The target is a bacterial thioredoxin-dependent peroxiredoxin.

Target sequence: MEGKKAPTFTTIDQHGNQVSLADLQGKQVLLYFYPKDMTSGCTVEANGFEDLYDKFKKMNTEILAVSRDSQTSHQKFCEKEGLTFPILVDEDGSITETYGVWKEKSMYGKKYMGISRESFLIDESGVIIKHWDTVKPANHPQEVLDYLKELK

Starting nanobody, numbered sequentially along the chain: QVQLVESGGGLVQAGDSLRLSCAASGLDFDDVALGWFRQAPGREREFVASISDYGYIMYGTDSVKGRFAISRDNAKNTMYLQMNSLKPEDTAVYYCAAEEELRPGVYTVYWGQGTQVTVSS

In silico complex, binder last:
Amino acid sequence: MEGKKAPTFTTIDQHGNQVSLADLQGKQVLLYFYPKDMTSGCTVEANGFEDLYDKFKKMNTEILAVSRDSQTSHQKFCEKEGLTFPILVDEDGSITETYGVWKEKSMYGKKYMGISRESFLIDESGVIIKHWDTVKPANHPQEVLDYLKELK
Amino acid sequence: QVQLVESGGGLVQAGDSLRLSCAASGLDFDDVALGWFRQAPGREREFVASISDYGYIMYGTDSVKGRFAISRDNAKNTMYLQMNSLKPEDTAVYYCAAEEELRPGVYTVYWGQGTQVTVSS
């Protein structure tokens, strides 16, 4: 997907505010996908992005997180962890499917569907300029920030 | 070195509850799928329950589903199996397991030494 226009979407965040990717032209967007609210790896990743959020904003970069959890679940997750960036609702799965992150997973040889932990950096014109298809939650927020610094 | 240590087994009466614990060291606990397996005398090791690195849960049979609950506490590097409404057929050695993906599609499984659960009628 690198070099292609990011598929647009309109949804709500944890507070019920409408968020449209098209309205964010003029900013860079770090769009990241995570499997489920309130779980260890997802919490580590979200806290890492929150800790660095002021630095991202100074670099004209918005952070958007996506899972298939409900608005109510996202609200509880944000309240518990003190998260302030938008966490987007994708209950119908359309965003996660369009971005190709709804994938077959395995656990002890048993198959199930889940969200792959992946991230997309979208430039000011809405083009995907970097795709991380293998994310380690603890390292990733700093990894993205370092990448942004190298672009300058 | 990876170590998985089960505890909480014992002898109980039918209808009782037990909680098994599995303490892990020597691995990145946040990155592994965890599971419980059991083996009764003269039988093959049987899948009981598993929980993914992010909390997706699977159970082995309908008789276990609804009576047993798997959970993980990553802050304590510990997995649990809450076993309710125990039956004599639940008697087995219970093993905890951790599954690590070494590279895409390639997995290794680490095993504990097991804890005995005996349910008398």
């Amino acid at each position: 997907m690198e070099g292609k226009k990011a598929p647009t979407f309109t949804t709500i965040d944890q507070h019920g505010n409408q968020v449209s990717l098209a309205d964010l032209q003029g900013k860079q967007v770090l769009l990241y996908f995570y499997p489920k609210d309130m779980t260890s790896g997802c919490t580590v990743e979200a806290n890492g992005f929150e800790d660095l959020y002021d630095k991202f904003k100074k670099m004209n970069t918005e952070i958007l997180a996506v899972s298939r959890d409900s608005q109510t679940s996202h609200q509880k997750f944000c309240e518990k962890e003190g998260l302030t960036f938008p966490i987007l609702v994708d209950e119908d799965g359309s965003i996660t499917e369009t971005y190709g992150v709804w994938k077959e997973k395995s656990m002890y040889g048993k198959k199930y569907m889940g969200i792959s932990r992946e991230s997309f950096l979208i430039d000011e014109s809405g083009v995907i300029i970097k795709h991380w298809d293998t994310v380690k939650p603890a390292n990733h927020p700093q990894e993205v920030l370092d990448y942004l610094k190298e672009l300058k | 070195q990876v170590q998985l240590v089960e505890s909480g087994g014992g002898l109980v009466q039918a209808g009782d509850s037990l909680r098994l614990s599995c303490a892990a060291s020597g691995l990145d606990f946040d990155d592994v799928a965890l599971g419980w397996f059991r083996q009764a005398p003269g039988r093959e090791r049987e899948f009981v329950a598993s929980i993914s690195d992010y909390g997706y849960i699977m159970y082995g049979t309908d008789s276990v589903k609804g009576r047993f609950a798997i959970s993980r506490d990553n802050a304590k590097n510990t997995m649990y199996l809450q076993m309710n409404s125990l039956k004599p057929e639940d008697t087995a050695v219970y093993y905890c397991a951790a599954e690590e993906e070494l590279r895409p599609g390639v997995y290794t499984v680490y095993w504990g030494q097991g804890t005995q659960v005996t349910v008398s009628s």

Every structure and effect reported here comes from computational prediction rather than measurement.

Compare the starting nanobody with a design carrying D30T, Y54N, Y56V and A98H: which is predicted to bind more tightly?

Prediction: The starting nanobody, by far. In its CDR2, Tyr54 packs against target Pro35 and Lys105 and makes a backbone hydrogen bond with Thr39, while Tyr56 rests on target Tyr112. Binder Asp30 and Ala98 only graze the target. The new design finds no reliable placement. Losing both aromatic rings may matter, but the four mutations cannot be separated.

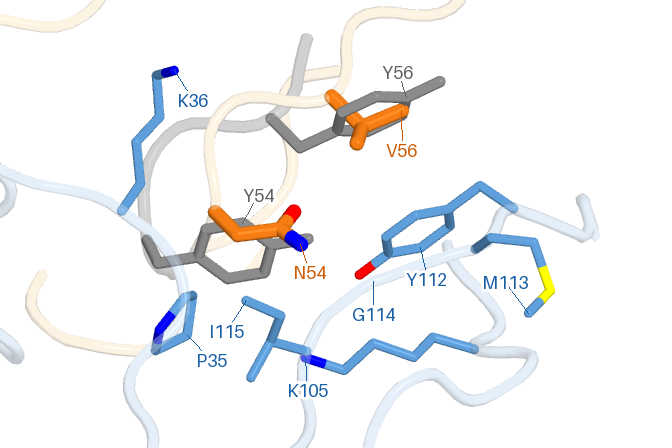
Y54N and Y56V near target Pro35, Lys105 and Tyr112, with old side chains gray, new ones orange and target residues blue. Dashes in these pictures mark polar contacts in a single prediction; the description keeps to bonds found in a majority of the models.

Is a design with D53N, G55Y, M58L and Y107K predicted to be a poorer binder than the starting nanobody?

Prediction: No, a better one. In CDR2, Tyr55 packs on target Thr39, which glycine hardly reached, and Asn53 now brushes it. Leu58 keeps methionine's contacts with target Met107 and Lys110 and adds Tyr112. In CDR3, Lys107 hydrogen-bonds to the side chain and backbone of target Ser106, which tyrosine only skimmed. Binder Tyr54 trades its Lys105 contact and Thr39 hydrogen bond for packing on Lys36 and Thr39. No mutation can take sole credit, and all four carry forward.

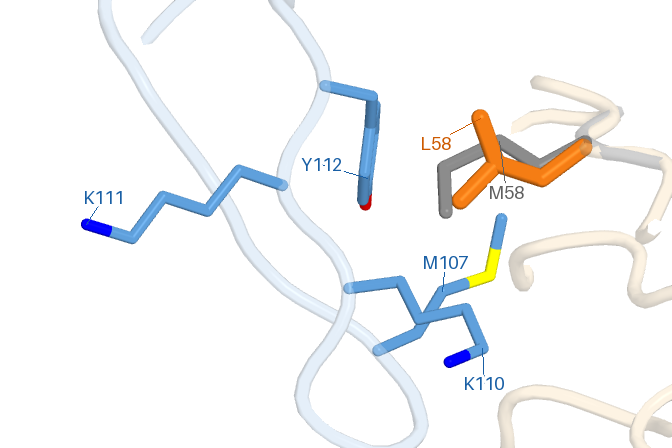
M58L near target Met107, Lys110 and Tyr112, with the old binder laid onto the new pose.

Might you tell me whether adding I51L, Y56H, I57R and L58F weakens predicted binding?

Prediction: Yes, it is weaker than in the best design so far. Binder Tyr56 lay against target Tyr112 and Gly114, and Leu58 against Met107, Lys110 and Tyr112. Neither His56 nor Phe58 holds a steady contact, while Leu51 and Arg57 make only glancing ones. The nanobody shifts, gaining CDR1 hydrogen bonds to target Ser40 but pulling Tyr55 off Thr39. Those bonds apparently cannot replace the CDR2 packing.

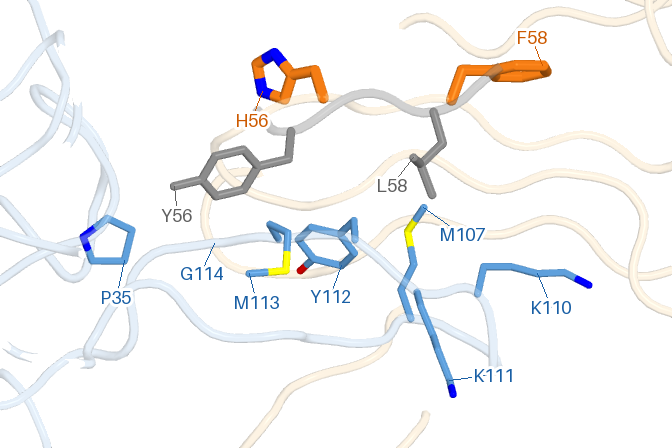
Y56H and L58F near target Met107, Lys110, Tyr112 and Gly114.

Is Y56H on its own bad news for predicted binding?

Prediction: Neither good nor bad, compared with the best design so far. Histidine's smaller ring still packs on target Tyr112, although the Gly114 contact goes. This suggests that either ring can serve here. The mutation is not kept from this design.

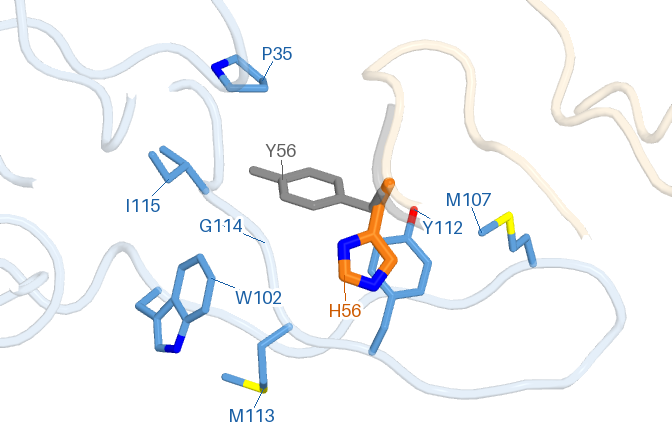
Y56H near target Tyr112 and Gly114.

How does predicted binding shift, if at all, with Y54R, Y55I, L58I and E99K?

Prediction: It drops far below that of the best design so far, and no dependable pose emerges. All four binder positions were engaged. Tyr54 packed on target Pro35, Lys36 and Thr39 and hydrogen-bonded to Arg117, Tyr55 covered Thr39, and Leu58 spanned Met107, Lys110 and Tyr112. Glu99 in CDR3 packed on target Met107 and Tyr108 and hydrogen-bonded to the latter. An arginine beside target Lys36 and Arg117 could be repelled, though that is only one possible cause.

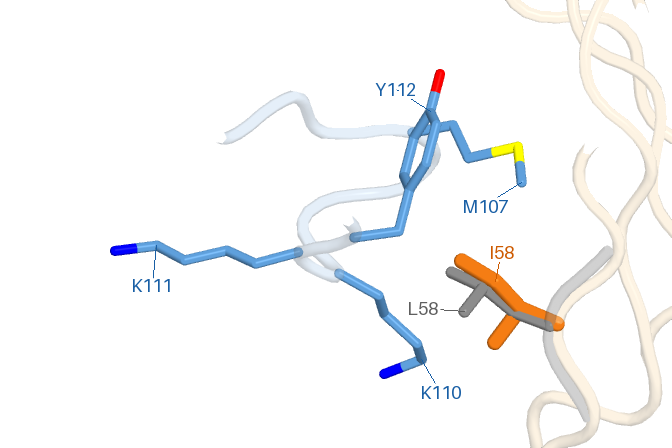
L58I near target Met107, Lys110 and Tyr112, with the variant laid onto the earlier pose.

Which is predicted to bind more tightly, the K107P design or the best design so far?

Prediction: The best design so far. Binder Lys107 makes hydrogen bonds to target Ser106, whereas proline has no lasting target contact. Binder Tyr56 also leaves target Gly114. Proline cannot donate a hydrogen bond and constrains the loop, either of which could explain the loss.

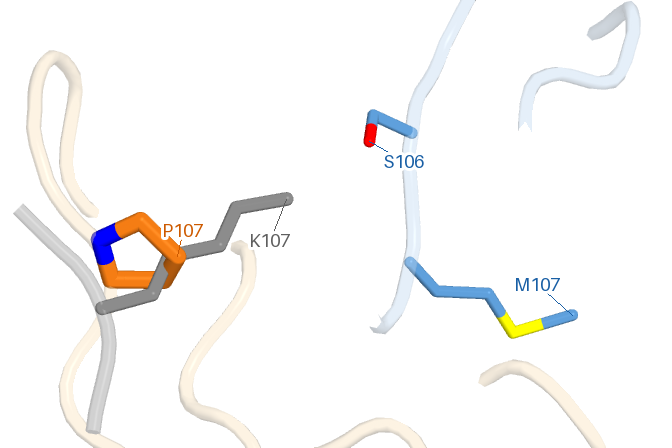
K107P near target Ser106 and Met107.

Is the D30E design predicted to be a poorer binder than the best design so far?

Prediction: No, about equivalent. At this CDR1 position, aspartate and glutamate both pack against target Ser40 and hydrogen-bond to it. The longer side chain offers the same carboxylate and seems to add nothing, so Asp30 stays.

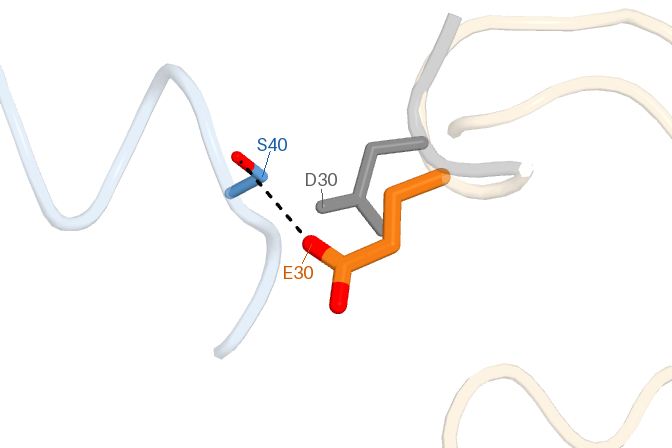
D30E beside target Ser40.

Does G35Y make the nanobody a weaker binder in the model?

Prediction: Yes, far weaker than the best design so far. Gly35, at the end of CDR1, makes a backbone hydrogen bond with target Tyr108, and with tyrosine there the complex cannot be modelled with confidence. Glycine probably leaves room for the target's ring, which a bulky side chain would crowd out.

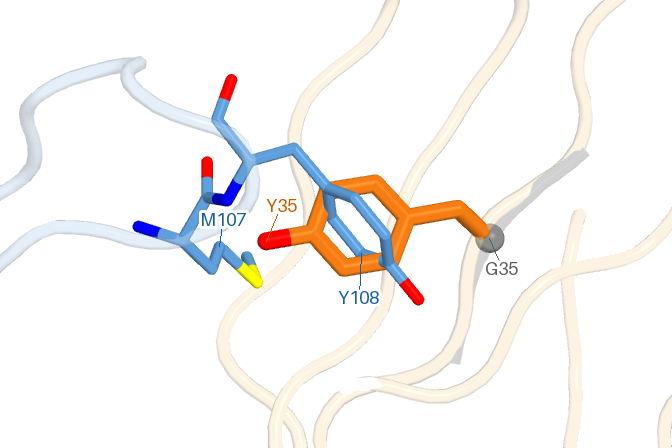
G35Y near target Met107 and Tyr108, with the variant laid onto the earlier pose.

Would A33W be bad news for predicted binding?

Prediction: Yes, very bad news relative to the best design so far. Ala33 in CDR1 packs on target Met107 and makes a backbone hydrogen bond with Tyr108. The tryptophan design has no convincing docked position. The space that holds a methyl group is probably too tight for a double ring.

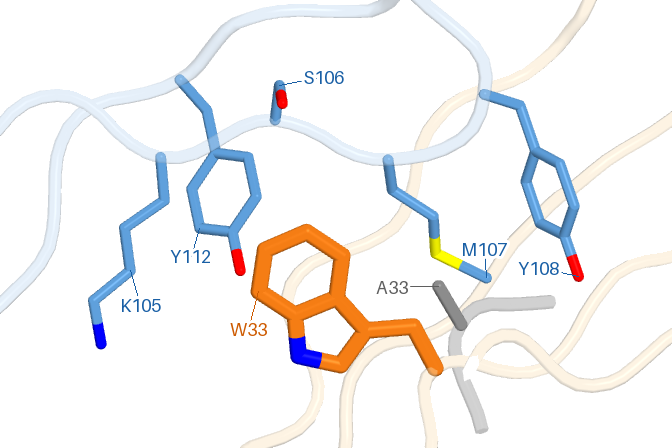
A33W near target Ser106, Met107 and Tyr108.

Which way, if either, does D31E move predicted binding?

Prediction: Upward from the best design so far. Asp31 in CDR1 has no consistent target contact, but Glu31 hydrogen-bonds to target Ser40. The extra methylene likely brings the carboxylate within reach of the serine. Binder Tyr56 loses its contact with target Gly114, yet the design comes out ahead, and D31E carries forward.

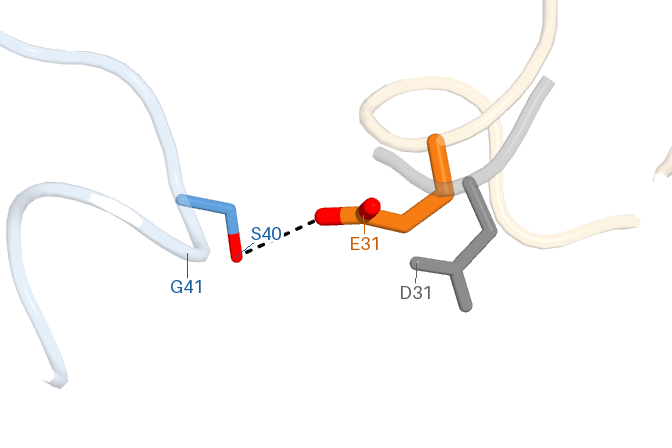
D31E near target Ser40 and Gly41.

Compare the best design so far, now carrying Glu31, with its Y56H variant: which is predicted to bind more tightly?

Prediction: The Y56H variant. Tyrosine and histidine both pack on target Tyr112, so the contacts do not explain the gain. The same mutation was neutral before D31E, when it cost a Gly114 contact that is now already absent. Its value seems to depend on the rest of the binder. Y56H carries forward.

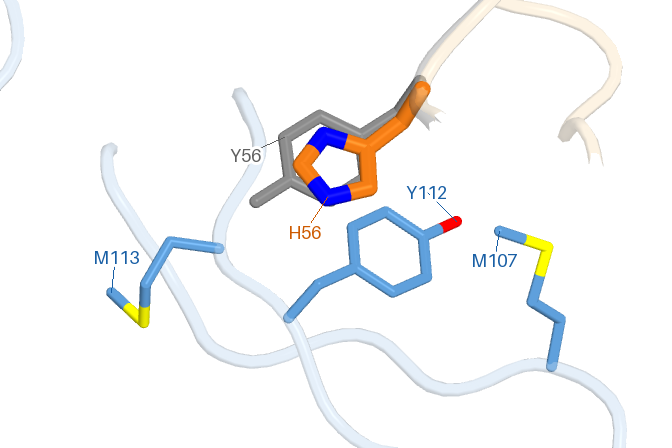
Y56H near target Met107, Tyr112 and Met113.

Is the L34P design expected to be a poorer binder than the best design so far?

Prediction: Yes, poorer. Both residues make only marginal contact with target Tyr108, and framework Phe47 even gains packing there, so contacts do not account for the decline. Proline may strain the backbone between binder Ala33 and Gly35, both of which hydrogen-bond with that tyrosine.

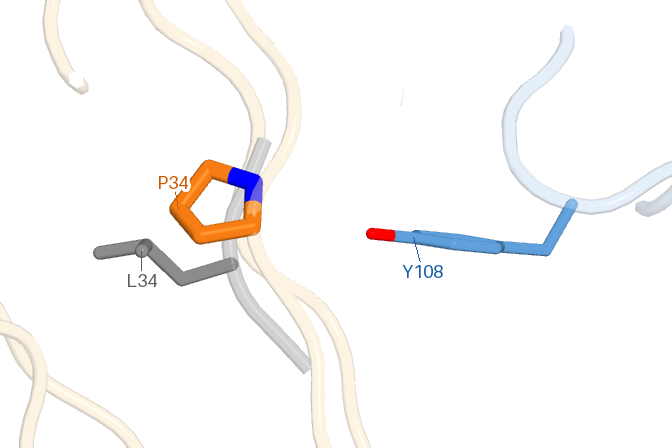
L34P beside target Tyr108.

Can you tell me whether A33D weakens predicted binding?

Prediction: Yes, it is much weaker than in the best design so far. Asp33 retains alanine's packing on target Met107 and backbone hydrogen bond with Tyr108, although binder Tyr54 slips off target Thr39. The small contact change hardly explains so large a drop, but burying a charge against methionine is probably costly. Together with A33W, this suggests that the site needs something both small and uncharged.

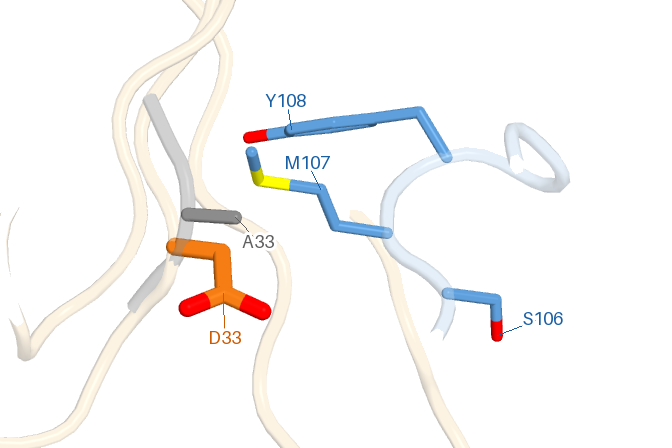
A33D near target Ser106, Met107 and Tyr108.

Is the combination of D30Y, G35L, Y55V and E99D bad news for predicted binding?

Prediction: Yes, it falls far behind the best design so far, with no trustworthy pose. Binder Asp30 packed on target Ser40 and Tyr55 on Lys36 and Thr39, while Gly35 and Glu99 both hydrogen-bonded with Tyr108. Leucine at 35 may crowd that ring, as inferred for G35Y, and Asp99 may be too short. Neither effect is isolated here.

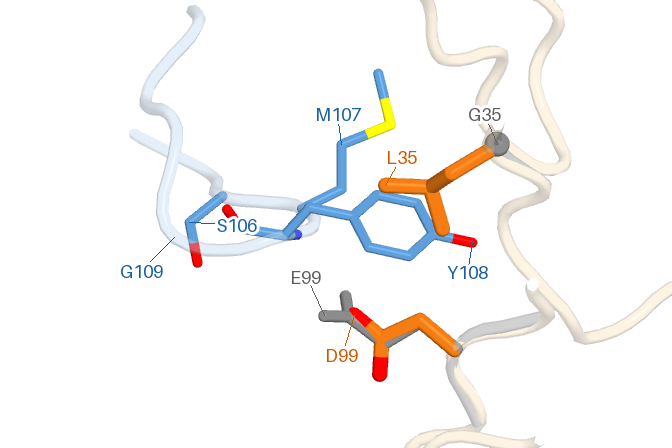
E99D and G35L near target Met107 and Tyr108, with the variant laid onto the earlier pose.

What happens to predicted binding with L34I, S50K, I51M and Y54F?

Prediction: It shifts sharply downward from the best design so far, and the nanobody's placement becomes uncertain. Binder Leu34 and Ile51 had little target contact, but Ser50 sat against target Met107 and Tyr108, where a long, charged lysine may not fit. Phe54 also lacks the hydroxyl that presumably let Tyr54 hydrogen-bond to target Arg117. Any of the four mutations could contribute.

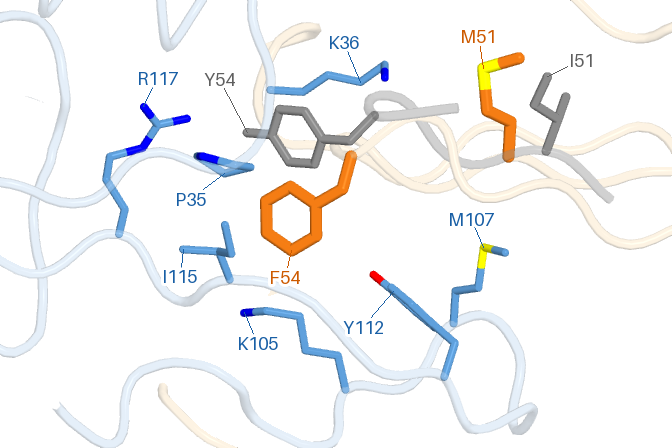
Y54F and I51M near target Pro35, Lys36, Met107 and Arg117.

The best design overall carries D31E, D53N, G55Y, Y56H, M58L and Y107K. It has a confidently modelled interface and is predicted to bind far better than the starting nanobody.

Final sequence: QVQLVESGGGLVQAGDSLRLSCAASGLDFDEVALGWFRQAPGREREFVASISNYYHILYGTDSVKGRFAISRDNAKNTMYLQMNSLKPEDTAVYYCAAEEELRPGVKTVYWGQGTQVTVSS

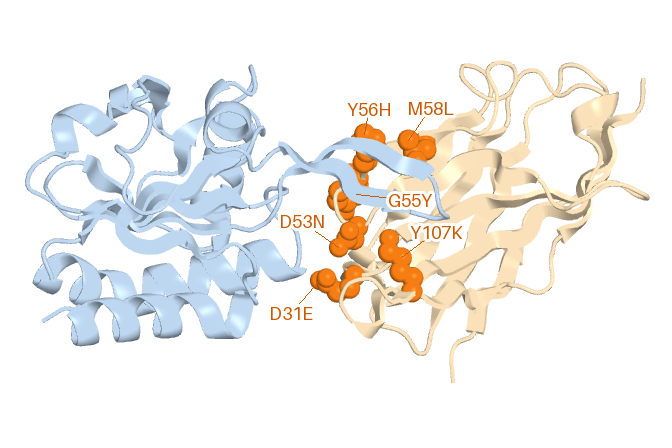
The final complex, with the target pale blue, the binder pale orange and side chains that differ from the start as orange spheres.

The predictions favor a binder that fits closely around target Met107 and Tyr108. That means keeping small, uncharged Ala33 and Gly35, and probably Ser50, while binder Phe37, Ala97, Glu99 and Val109 surround the tyrosine. Next to this core, they favor Leu58 across target Met107, Lys110 and Tyr112, and a ring at binder position 56 against Tyr112, preferably histidine once Glu31 is present. Binder Tyr54 and Tyr55 cover the target's Pro35, Lys36 and Thr39 patch, although their individual contributions are not isolated.

At the edges, the predictions favor polar side chains with enough reach: binder Glu31 for target Ser40 and binder Lys107 for target Ser106, with either acidic residue acceptable at binder position 30. They argue against bulk at binder positions 33 and 35, negative charge at 33, and proline at 34 or 107.